The target was a response regulatory domain-containing protein from Methylobacteriaceae.

Target sequence: MTREPTSPDTTPAAADLTEGQASEMDRPVILLVEDEALTIMDLGDVLENGGYETVQCASAERALSILQTRPEICGLVTDVELSGRANGFELANSVAEARPELPILIVSGRAAPDPERMPPGARFVSRPCSGEDILEILRELMRR

Starting minibinder sequence: SFKMPDLTGASQAEYLVSVQELYMAYVELMNDPDRTPADLKKIKNDFKTFKDMLMKNKNIEPKLKEKLKDYLIKLMKKAQ

All structures and outcomes were computed, so a prediction, not an assay, decided each comparison.

## Variant 1

Gln20→Arg + Glu28→Gln + Lys74→His altered three polar binder residues. Gln20 had hydrogen-bonded to the backbone of target Asp35 and Ala37, while Glu28 and Lys74 had formed salt bridges with target Arg62 and Asp45, respectively. Predicted binding was far weaker than in the starting design. No reliable pose emerged, and the loss could not be assigned to any one edit.

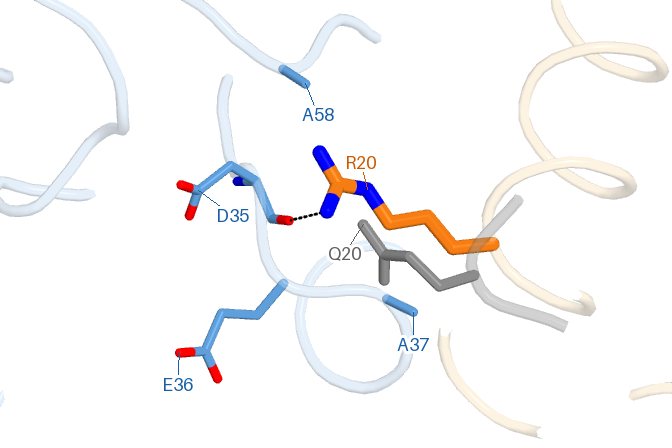
Gln20→Arg, with the old side chain gray, the new one orange and target Asp35, Glu36, Ala37 and Ala58 blue. Throughout, dashed lines are the polar contacts of just the one model drawn; the text follows the consensus of the predictions, so the two can differ.

## Variant 2

Lys78→Tyr, in binder helix 3, replaced the salt-bridge partner of target Glu48. Under this edit, the modelled interaction was strongly disfavoured relative to the starting design. Tyr78 found no stable contact, the binder shifted, and its Tyr23 lost target Met41 and Gln56. The charge pair had probably helped to position the binder.

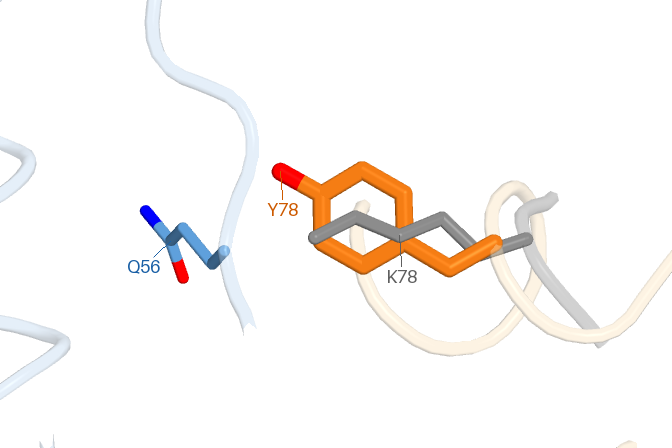
Lys78→Tyr and target Gln56, with the old binder overlaid on the new pose.

## Variant 3

Gln20→Asn shortened the helix 1 amide that bonded to the backbone of target Asp35 and Ala37. The edit appeared favourable to predicted binding and was carried forward. Asn20 kept the hydrogen bond and packing with Ala37, and binder Met24 gained contact with target Glu36. A shorter amide may have let the helix settle against this loop.

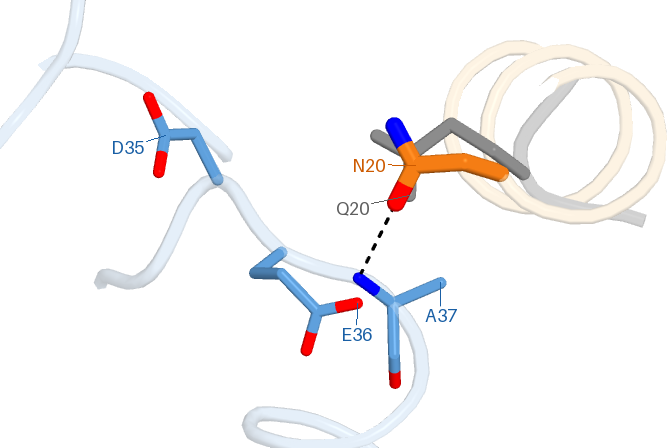
Gln20→Asn beside target Asp35, Glu36 and Ala37.

## Variant 4

Tyr23→Phe removed the hydroxyl from a helix 1 residue that lay against target Ala37, Ile40 and Met41 and hydrogen-bonded to Gln56. Computed binding was much weaker than in the best design so far. Phe23 retained only Ala37 and Ile40, the pose moved, and binder Tyr71 lost its hydrogen bonds. The hydroxyl probably anchored the ring on this hydrophobic patch.

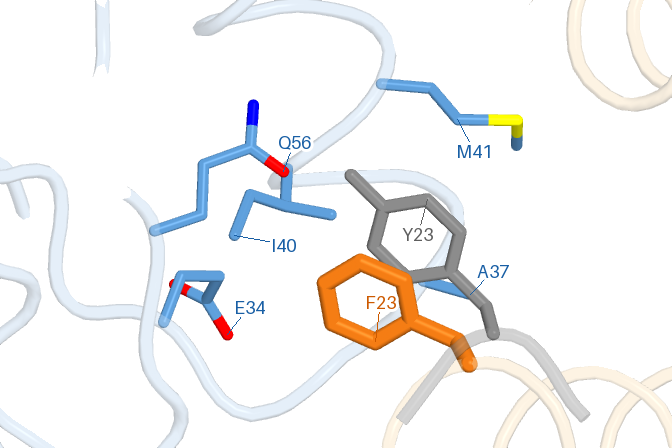
Tyr23→Phe with target Ala37, Ile40, Met41 and Gln56.

## Variant 5

Glu28→Tyr replaced the helix 1 carboxylate paired with target Arg62. Interaction with the target was predicted to be heavily disfavoured. Tyr28 only grazed Arg62, although binder Leu16 and Leu68 gained contact with target Leu38. This extra packing apparently could not make up for the salt bridge.

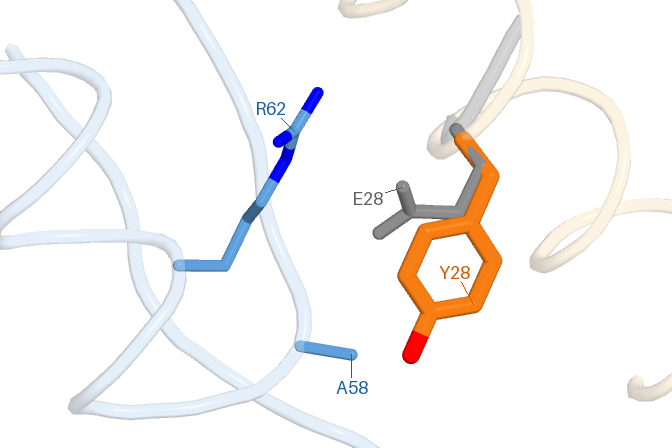
Glu28→Tyr near target Ala58 and Arg62.

## Variant 6

Leu64→Phe + Leu68→Gly + Lys78→Arg changed helix 3, where both leucines had brushed target Leu38 and Lys78 had paired with target Glu48. Placed in the best design so far, the set seemed highly unfavourable to modelled binding. The pose shifted, Phe64 and Gly68 made no lasting contact, Arg78 switched to target Asp45, and binder Lys67 lost its salt bridge to target Asp42. Glycine may also have loosened the helix, but no edit was tested alone.

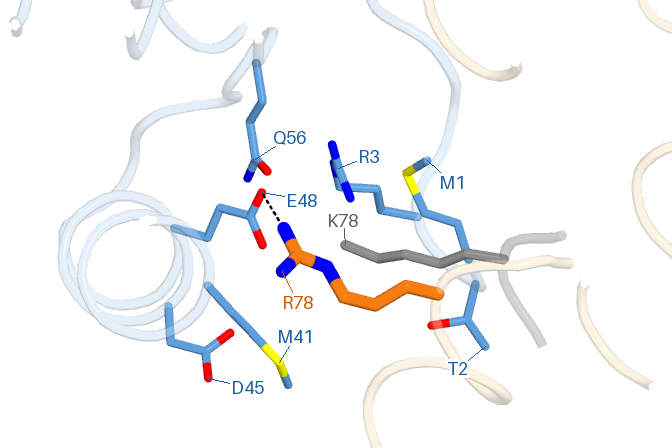
Lys78→Arg with target Met41, Asp45 and Glu48.

## Variant 7

Met24→Val put a short, branched side chain in helix 1, where methionine had rested on target Asp35, Glu36 and Ala37. In this variant, the predicted association was far weaker than in the best design so far. Val24 scarcely reached target Ala58, and the binder moved. Valine was probably too short to cover the loop.

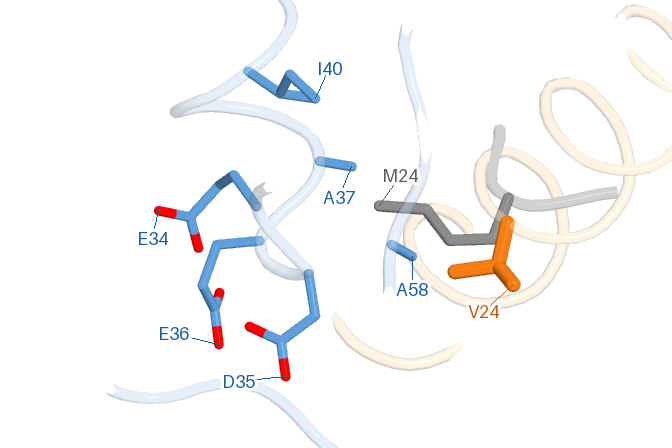
Met24→Val with target Asp35, Glu36, Ala37 and Ala58.

## Variant 8

Asn31→Glu replaced a helix 1 amide that hydrogen-bonded to the backbone of target Gln56. The computed interaction was essentially unaffected, and the edit was not retained. Glu31 lay against target Val55 and formed a salt bridge with target Arg70, so one polar contact seemed to compensate for another.

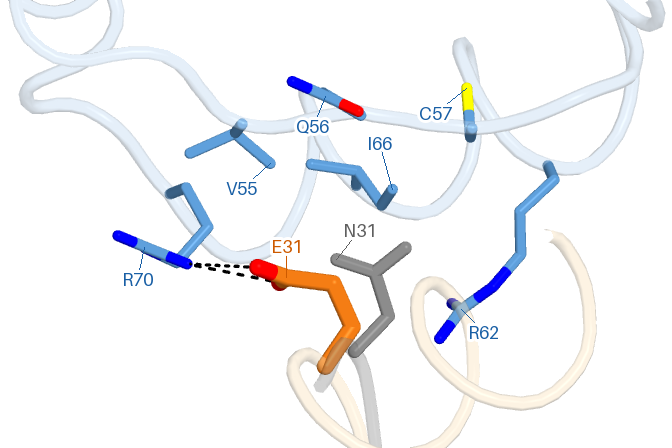
Asn31→Glu near target Val55, Gln56 and Arg70.

## Variant 9

Tyr23→Leu + Met24→Lys + Leu68→Met involved helices 1 and 3. On the target, Tyr23 had contacted Ala37, Ile40, Met41 and Gln56, Met24 had covered Asp35 to Ala37, and Leu68 had skimmed Leu38. The combination appeared very unfavourable to predicted binding. No dependable pose was obtained. Loss of the tyrosine was a plausible contributor, given variant 4, but its share could not be separated.

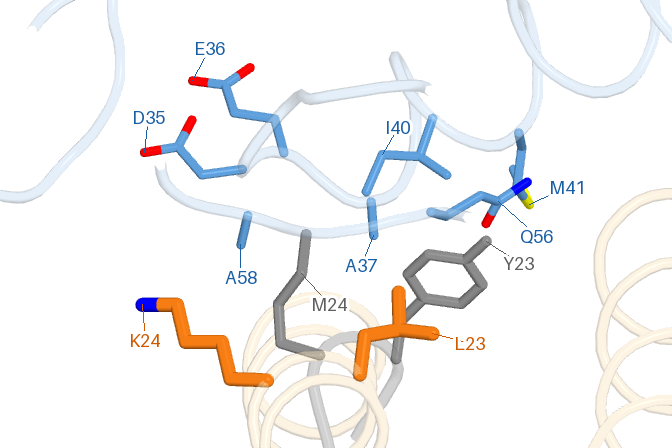
Tyr23→Leu + Met24→Lys with target Asp35 to Ala37, Ile40, Met41 and Gln56.

## Variant 10

Tyr71→Trp enlarged a helix 3 residue that lay against target Met41 and Asp45 and hydrogen-bonded to Asp42 and the Met41 backbone. Modelled binding was much weaker than in the best design so far. In a shifted pose, Trp71 sat on target Ala37, Ile40 and Met41, while binder Tyr23 lost Ala37 and Met41. The indole seemed to compete with Tyr23 for the same surface.

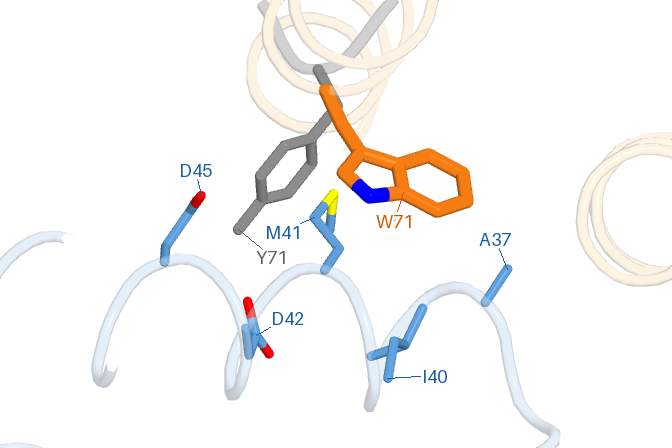
Tyr71→Trp with target Ala37, Ile40, Met41, Asp42 and Asp45.

## Variant 11

Tyr71→Leu exchanged the same ring, the partner of target Met41, Asp42 and Asp45, for an aliphatic side chain. Under this edit, the predicted interaction was strongly disfavoured. Leu71 touched target Leu38 and Met41 but made no hydrogen bonds, and binder Tyr23 lost Met41. Hydrophobic contact alone appeared insufficient beside the two aspartates.

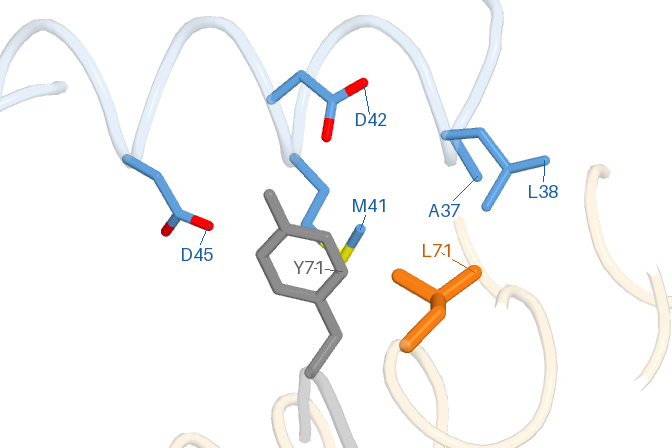
Tyr71→Leu with target Leu38, Met41, Asp42 and Asp45.

## Variant 12

Asn20→Phe substituted a ring for the amide bonded to the backbone of target Ala37. In the best design so far, it seemed highly unfavourable to computed binding. Phe20 spread over target Asp35, Glu36, Ala37, Ile40 and Ala58, but the pose changed and binder Tyr23 and Met24 both lost contacts. The ring gave up the hydrogen bond and probably crowded its neighbours.

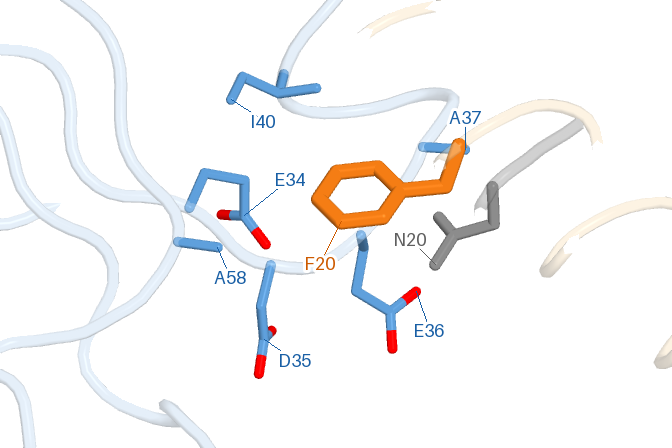
Asn20→Phe with target Asp35 to Ala37, Ile40 and Ala58.

## Variant 13

Leu75→Ile moved the branch point of a helix 3 residue in marginal contact with target Met41. Predicted binding was stronger than in the best design so far, and the edit was kept alongside Asn20. Ile75 was just as peripheral. Binder Leu68 now packed against target Leu38, while binder Tyr71 lost its bond to the Met41 backbone. These contacts did not clearly explain the gain.

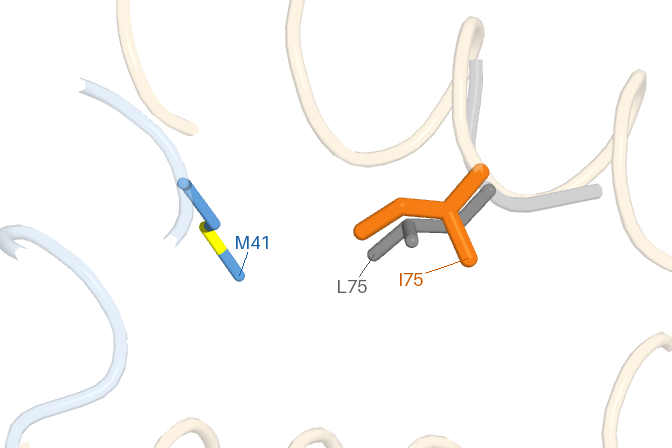
Leu75→Ile beside target Met41.

## Variant 14

Asn20→Val replaced the amide, now bonded to the backbone of both target Asp35 and Ala37, with a nonpolar group of similar size. The modelled interaction was severely disfavoured, and the binder could not be placed with confidence. Together with variant 12, this suggested that position 20 depended on hydrogen bonding as well as size.

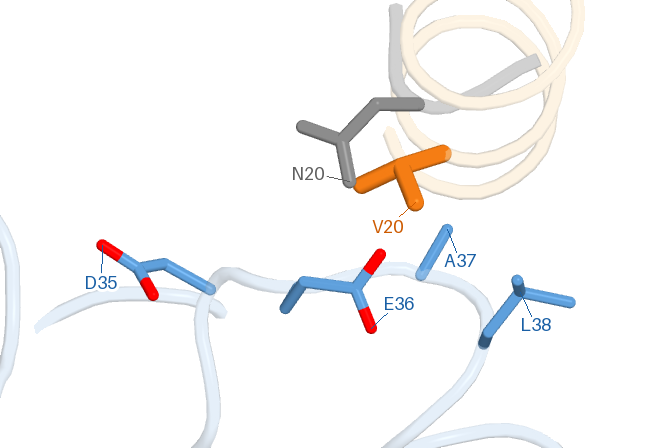
Asn20→Val overlaid on the earlier design's pose, with target Asp35 to Leu38.

## Variant 15

Tyr71→Arg introduced a positive charge where tyrosine had packed against target Met41, Asp42 and Asp45 and hydrogen-bonded to Asp42. The edit appeared unfavourable to predicted binding, although the drop was smaller than with tryptophan or leucine. Arg71 stayed against Met41 and formed salt bridges with both aspartates. These may have partly compensated for the fit of the rigid phenol ring.

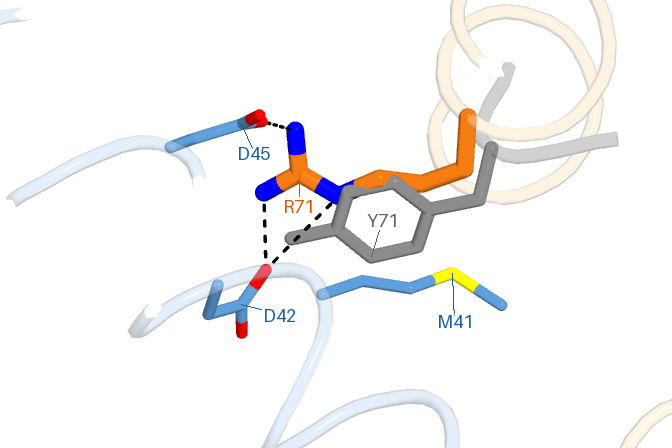
Tyr71→Arg with target Met41, Asp42 and Asp45.

## Variant 16

Met24→Phe + Phe50→Met + Ala79→Val placed one edit in each of helices 1, 2 and 3. Met24 had covered target Asp35, Glu36, Ala37 and Ala58, whereas the other two had no persistent target contact. Computed binding was stronger than in the best design so far, and all three edits were kept. Phe24 preserved the methionine's contacts and added target Ile40, while Met50 and Val79 stayed off the interface. Broader packing was a plausible reason, but no variant isolated it.

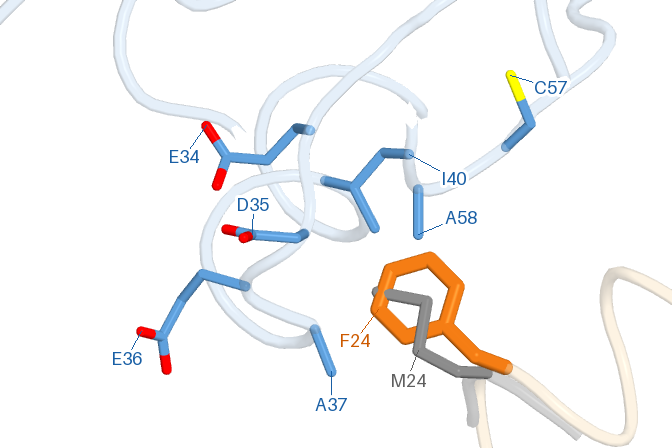
Met24→Phe with target Asp35 to Ala37, Ile40 and Ala58.

## Overall best design

Variant 16 ranked highest, carrying Gln20→Asn + Met24→Phe + Phe50→Met + Leu75→Ile + Ala79→Val. Its interface was modelled with confidence, and its predicted binding was far better than that of the starting design.

Final sequence: SFKMPDLTGASQAEYLVSVNELYFAYVELMNDPDRTPADLKKIKNDFKTMKDMLMKNKNIEPKLKEKLKDYLIKIMKKVQ

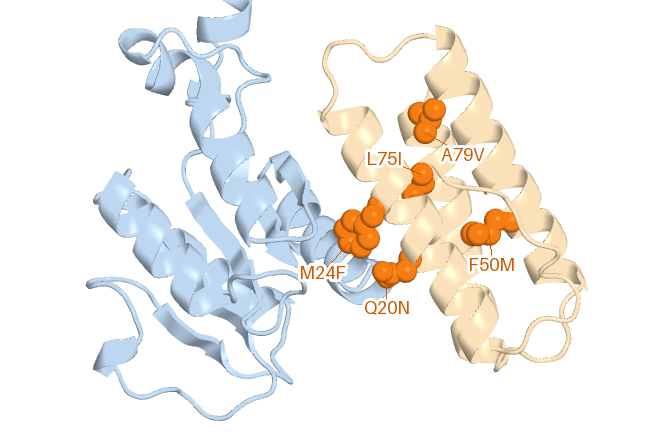
The final complex, with the target pale blue, the binder pale orange and side chains that differ from the start as orange spheres.

## What the predictions favoured

Binder helices 1 and 3 carried the interface, covering the target's hydrophobic Ala37, Leu38, Ile40 and Met41 and pairing with the charges around them. The predictions favoured a short amide at binder position 20 to bond to the target backbone, and a large nonpolar side chain at 24 to cover the Asp35–Glu36 loop. They preferred tyrosine at both 23 and 71, combining ring packing with hydrogen bonds to target Gln56 and Asp42, respectively.

Around this core, they favoured complementary charge: binder Glu28 opposite target Arg62, and binder Lys67, Lys74 and Lys78 opposite target Asp42, Asp45 and Glu48. Of these four, only Glu28 and Lys78 were tested singly. Binder position 31 accepted asparagine or glutamate, and isoleucine was preferred to leucine at 75.

The changes to avoid, by these predictions, were replacing either tyrosine, making position 20 nonpolar, shortening position 24, and trading the salt bridges at 28 or 78 for aromatic rings. Added contacts did not help when they displaced a neighbouring anchor.